# Reshaping a minibinder against a Meiothermus nuclease domain protein

The target was a PD-(D/E)XK nuclease domain-containing protein from Meiothermus, possibly just one domain of it.

Target sequence: MPPKTGSGKTFENILATALKTSGYGFCRQVRVPGALAGRQHVLDFVVTQPKQVLISVKWQGTSGTTEEKIPFEVIRLSDLIRRGNITAFCQKDQITLSAQKAYIVLAGNGWSLKDWYVKGGLHEFLPGCSNIRILDFYDFMNMVNSRSI

The site was mostly helical, with one stretch running from Gly6 to Ser22 and another from Phe137 to Asn145. Trp59 on a strand, and Gly108 and Asn109 in a loop, completed it. A 94-residue minibinder faced this surface mainly with its helices 4 and 5.

Starting binder: MIESEIEKFLDTKDKEERREELQKYMEKANTEELEEYLVQLYEELSKRYPNNETFDKYLDVVFDEAEKVKLDASDFKMILLIMVLYYDKIKEEQ

All structures and binding changes described here came from computation, and none was checked by experiment. Each design was compared with its parent, the best binder up to that point.

## Helix 5 and the loop before it

The first replacement was I79L, on helix 5, where isoleucine grazed the target's Phe11 and Ile14. It was computed to be highly unfavorable. No reliable binding pose emerged. Leucine differs only in where it branches, so shape may matter here, though such light contacts hardly explain the loss.

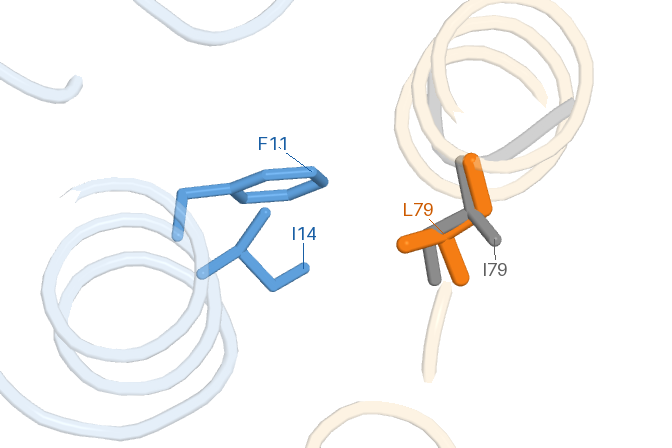
I79L beside the target's Phe11 and Ile14, with the old side chain gray, the new one orange and target residues blue. Dashes in these pictures mark polar contacts in a single prediction; the text counts only contacts that most of the models share.

L81E put a charge on helix 5 where leucine had rested against the target's Tyr138. This design was inferior by the score. Glutamate only brushed the ring, and binder helix 4 traded contacts with the target's Asn13 and Ile14 for Ala18 and Thr21. A carboxylate probably covers an aromatic face less well than leucine does.

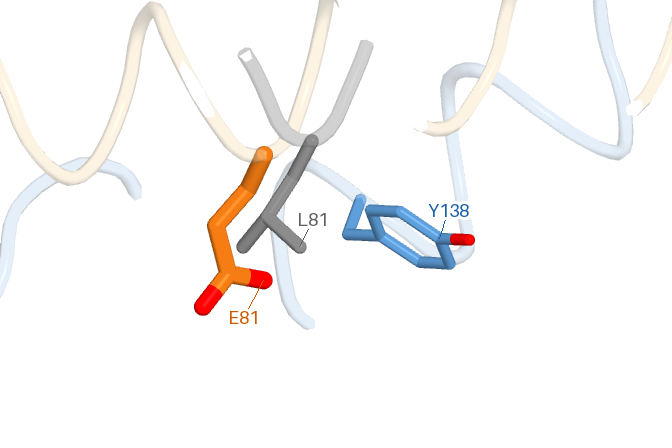
L81E and the target's Tyr138.

L71N/L81M changed that same leucine along with a loop leucine lying lightly against the target's Ser7 and Thr10. A much weaker binder was expected. Asn71 had no lasting contact, Met81 scarcely reached Tyr138, and the pose moved. Greasy character alone may not suffice at position 81, although the loop replacement could share the blame.

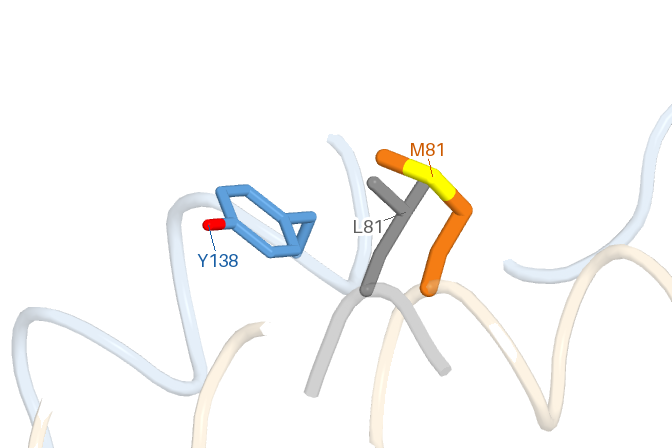
L81M next to the target's Tyr138.

## Polar contacts and the binder's first helix

In E65D/S74I, the original glutamate on helix 4 had hydrogen-bonded to the target's Thr10 and Asn13, and the serine on helix 5 had leaned on its Asn109. The pair was computed to be strongly unfavorable. The complex could not be modelled with confidence. Aspartate may have been too short to reach, or isoleucine too bulky to fit.

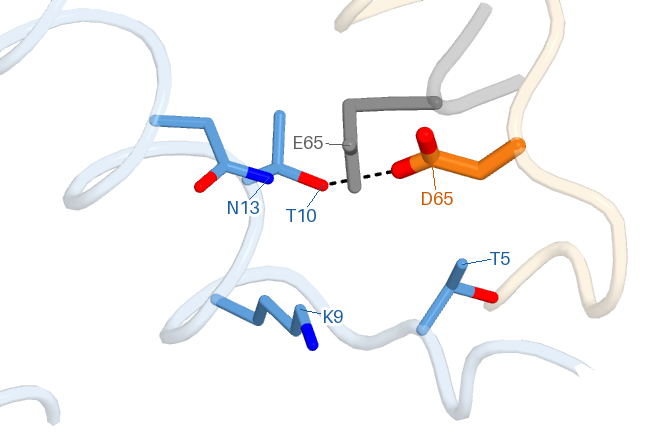
E65D among the target's Thr5, Lys9, Thr10 and Asn13.

E7I replaced a helix 1 glutamate that had no consistent contact with the target. By the score, it was far inferior. No dependable pose was found, a result the interface contacts do not explain.

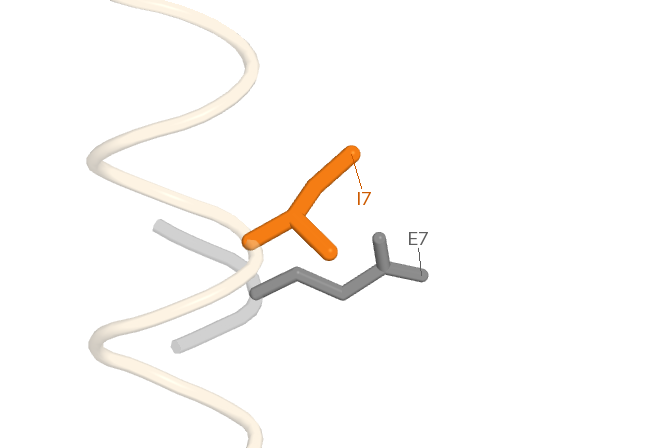
E7I, with no target residue near enough to draw.

## The facing sides of helices 4 and 5

V61S/I79M altered a helix 4 valine that sat against the target's Asn13, Ile14 and Thr17, plus the isoleucine near its Phe11 and Ile14. The design was expected to bind far more weakly. Its placement on the target was uncertain. Serine offers less nonpolar surface, but position 79 had already proved sensitive alone, so either could be responsible.

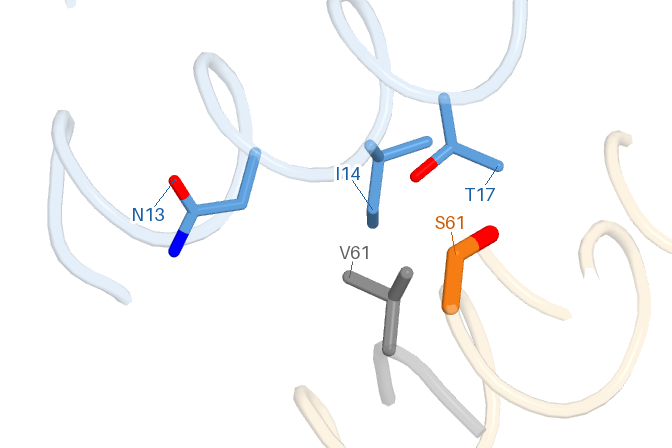
V61S facing the target's Asn13, Ile14 and Thr17.

I82V/Y86A shortened two helix 5 side chains. Ile82 had nestled against the target's Phe137, Tyr138 and Met141, while Tyr86 skimmed its Ala18, Met141 and Asn145. The computed effect was very unfavorable. No convincing pose remained, perhaps because trimming neighboring turns together left too little to fill the interface.

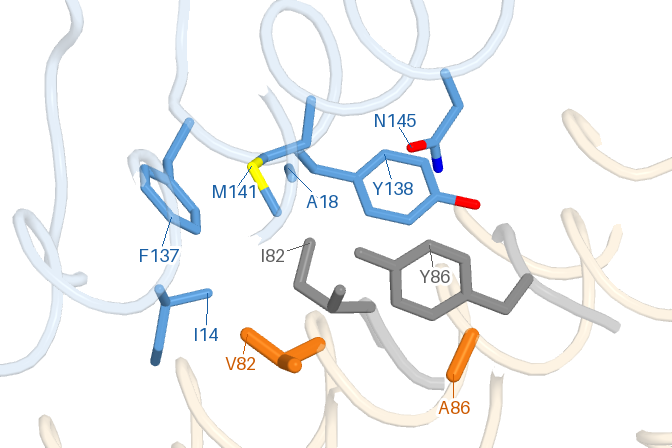
I82V and Y86A with the target's Ile14, Ala18, Phe137, Tyr138, Met141 and Asn145.

Farther along helix 5, K89G removed a lysine that just reached the target's Asn145. It proved greatly inferior by the score. The binder again lacked a trustworthy pose. Glycine's flexibility may have loosened the helix end, since the lost contact was slight.

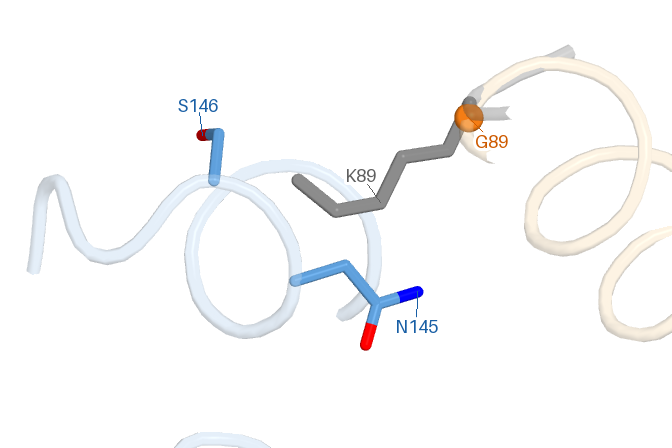
K89G near the target's Asn145 and Ser146.

## Around the rim

K68L/V84A changed one residue each on helices 4 and 5, neither in regular contact with the target. The result was a predicted binder much weaker than its parent. The new residues also stayed clear, but binder Tyr58 moved from the target's Ile14 to Thr21, and binder Val61 left Asn13 and Ile14. An indirect effect on helix packing is possible.

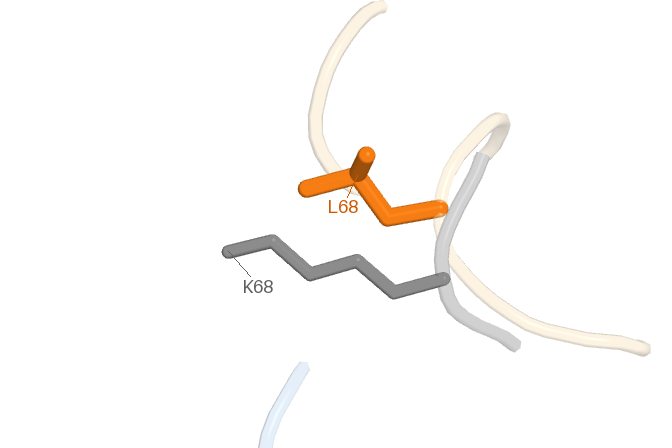
K68L, with no target residue within drawing range.

K57E/S74G reversed the charge of a helix 4 lysine that grazed the target's Thr17 and Thr21, and removed the serine side chain against its Asn109. The combination was computed to be favorable and became the parent. Glu57 formed a salt bridge with the target's Lys20 and lay against Thr21. Gly74 kept only faint contact with Asn109, and binder Val62 met the target's Ile14. Pairing opposite charges is a plausible reason, though neither replacement was tested alone.

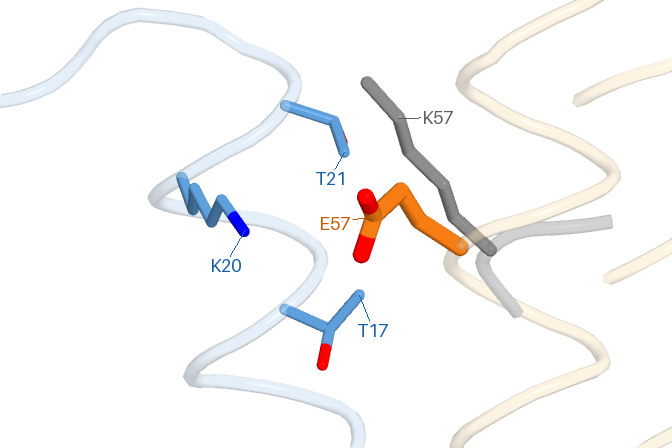
K57E beside the target's Thr17, Lys20 and Thr21.

## Glu65 and partners on helix 5

E65A/L85I replaced the glutamate bonded to the target's Thr10 and Asn13, and a leucine set against its Tyr138, Met141 and Asn142. It was inferior to the new parent by the score. Ile85 kept those neighbors and added Asn145, but Ala65 merely touched Thr10, and binder Lys89 lost a hydrogen bond to the Asn145 backbone. The missing polar bonds may have outweighed the extra packing.

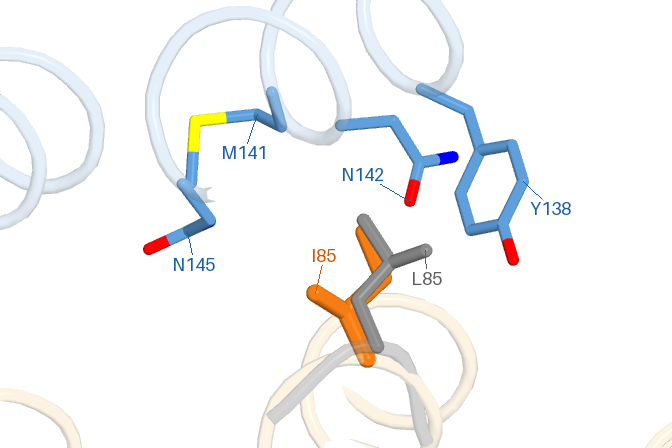
L85I against the target's Tyr138, Met141, Asn142 and Asn145.

E65A/D75A removed the same glutamate and a helix 5 aspartate that hydrogen-bonded to the target's Ser7 and lay against Phe11. Binding was expected to be far weaker. No pose could be assigned confidently. These acids probably help to align both helices, which alanine cannot do through side-chain hydrogen bonds.

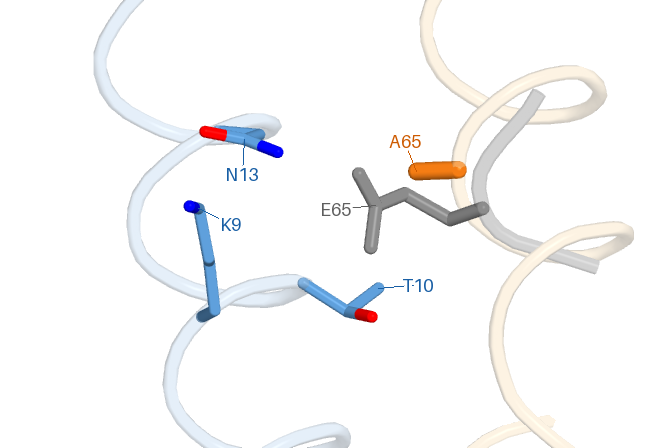
E65A with the target's Lys9, Thr10 and Asn13.

E65Q/Y86F made subtler changes, neutralizing that glutamate and taking the hydroxyl from a tyrosine resting on the target's Asn145. It was computed to be sharply unfavorable. Gln65 still bonded to Thr10 but lost Asn13, Phe86 lay against Ala18 instead, and binder Glu57, Val61 and Val62 all shed contacts. The charge, the hydroxyl or both may have steadied the fit.

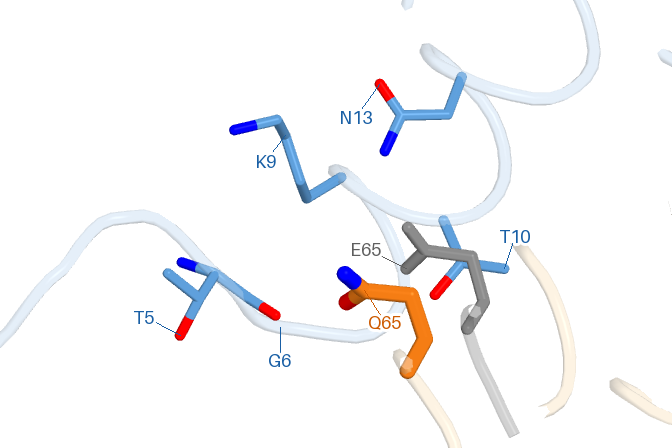
E65Q amid the target's Thr5, Gly6, Lys9, Thr10 and Asn13.

## Along helix 4 and across to helix 5

T54N replaced a helix 4 threonine at the fringe of the target's Thr21. This design was superior by the score and was carried forward. Asn54 pressed against Thr21 and hydrogen-bonded to its backbone, probably because the amide reaches farther than threonine's hydroxyl. Binder Tyr58 settled on the target's Ala18 and Met141. It left Ile14, and binder Val61 left Asn13 and Ile14, as in several inferior designs, so those losses alone seem not to decide the outcome.

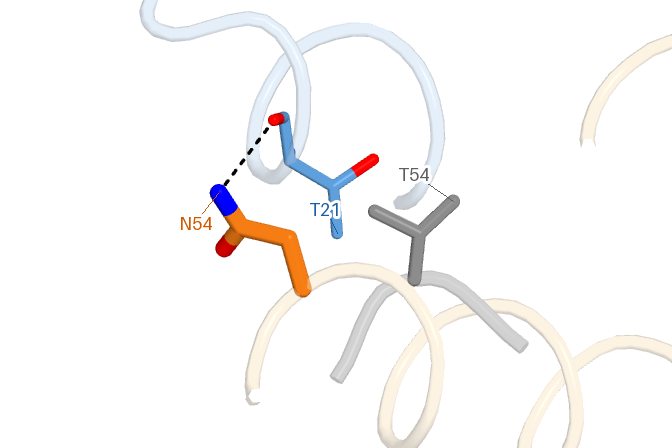
T54N and the target's Thr21.

K68T revisited the helix 4 lysine that had no stable target contact. A far weaker binder was expected. Threonine made no steady contact either, yet binder Glu65 lost the target's Ile14, and binder Asp75 lost a hydrogen bond to its Trp59. With both leucine and threonine appearing in inferior designs, lysine may support the binder's own structure here.

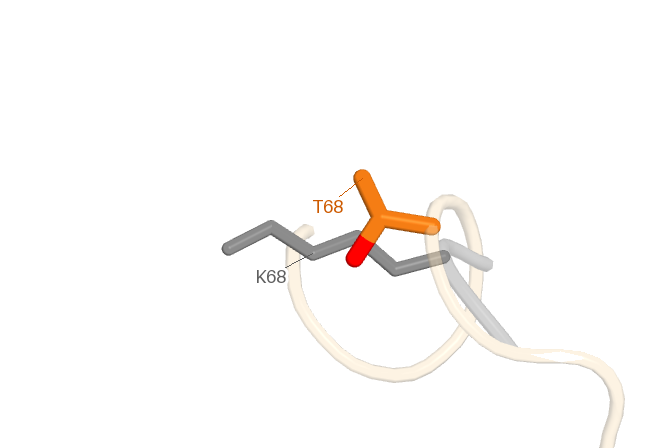
K68T, too far from the target for any of its residues to be drawn.

L71D/I82V changed the loop leucine, now against the target's Ser7, and the isoleucine touching its Ile14, Phe137 and Met141. The score was essentially unchanged, and the parent was kept. Asp71 made no lasting contact and Val82 lost Ile14, while binder Glu65 gained a hydrogen bond to the target's Thr10. Valine's tolerance here suggests that Y86A mattered in the earlier pair, though the parents differed.

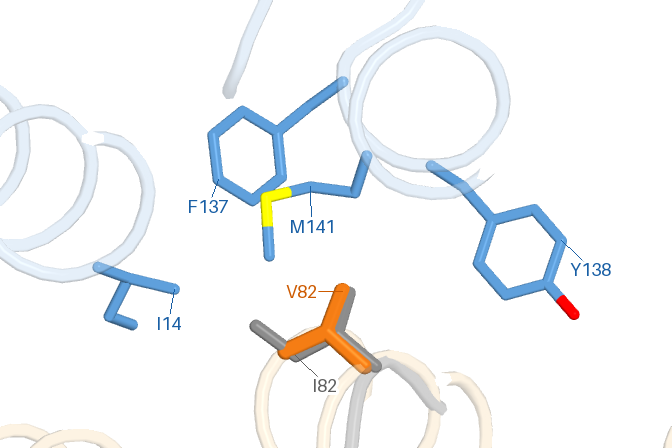
I82V among the target's Ile14, Phe137, Tyr138 and Met141.

Y58Q replaced the helix 4 ring spanning the target's Ala18 and Met141. The change was computed to be heavily unfavorable. Gln58 hydrogen-bonded to the target's Thr21 instead, while binder Asn54 lost its backbone bond there and binder Asp75 lost its bond to Trp59. The ring probably ties the two target helices to the binder in a way a slim amide cannot.

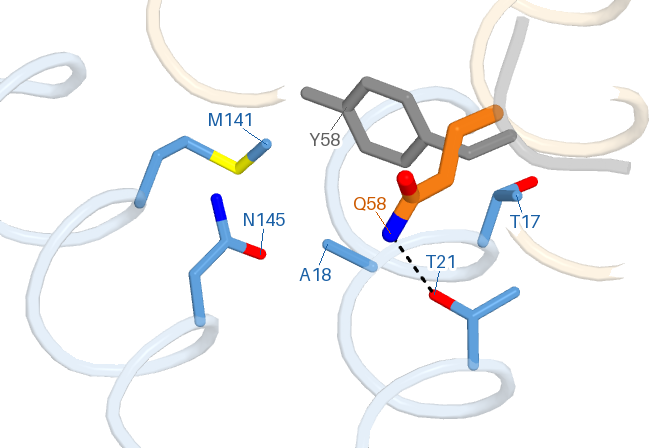
Y58Q with the target's Thr17, Ala18, Thr21, Met141 and Asn145.

## The interface as a whole

The best design carried T54N/K57E/S74G. It was far superior to the start by the score, with a confidently predicted interface.

Final binder: MIESEIEKFLDTKDKEERREELQKYMEKANTEELEEYLVQLYEELSKRYPNNENFDEYLDVVFDEAEKVKLDAGDFKMILLIMVLYYDKIKEEQ

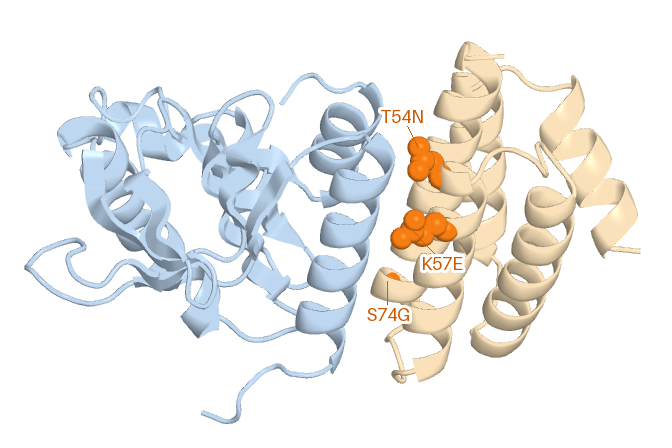
The final complex, with the target pale blue, the binder pale orange and side chains that differ from the start as orange spheres.

The predictions favored a nonpolar center. Binder Met78, Leu81, Ile82 and Leu85 covered the target's Phe11, Ile14, Phe137, Tyr138 and Met141, while binder Val61 and Val62 met Thr17 and Ile14. Tyrosine was preferred to glutamine at binder position 58 and leucine to the alternatives at 81, whereas 82 tolerated valine in one pairing.

Around that center, the models favored well-placed polar groups. At one end, binder Asn54 reached the target's Thr21 backbone and Glu57 paired with its Lys20, while binder Tyr86 and Lys89 bonded to its Thr21 and Ser22. At the other, binder Glu65 held the target's Asn13, and Asp75 held its Ser7 and Trp59. Glycine was accommodated at binder position 74.

The computed results argued against shortening or neutralizing the binder's Glu65, although it was only ever replaced in pairs, and against glycine at 89. They also warned against treating little contact as freedom to change: single replacements of the binder's Glu7, Lys68 and Ile79 each brought a large predicted loss.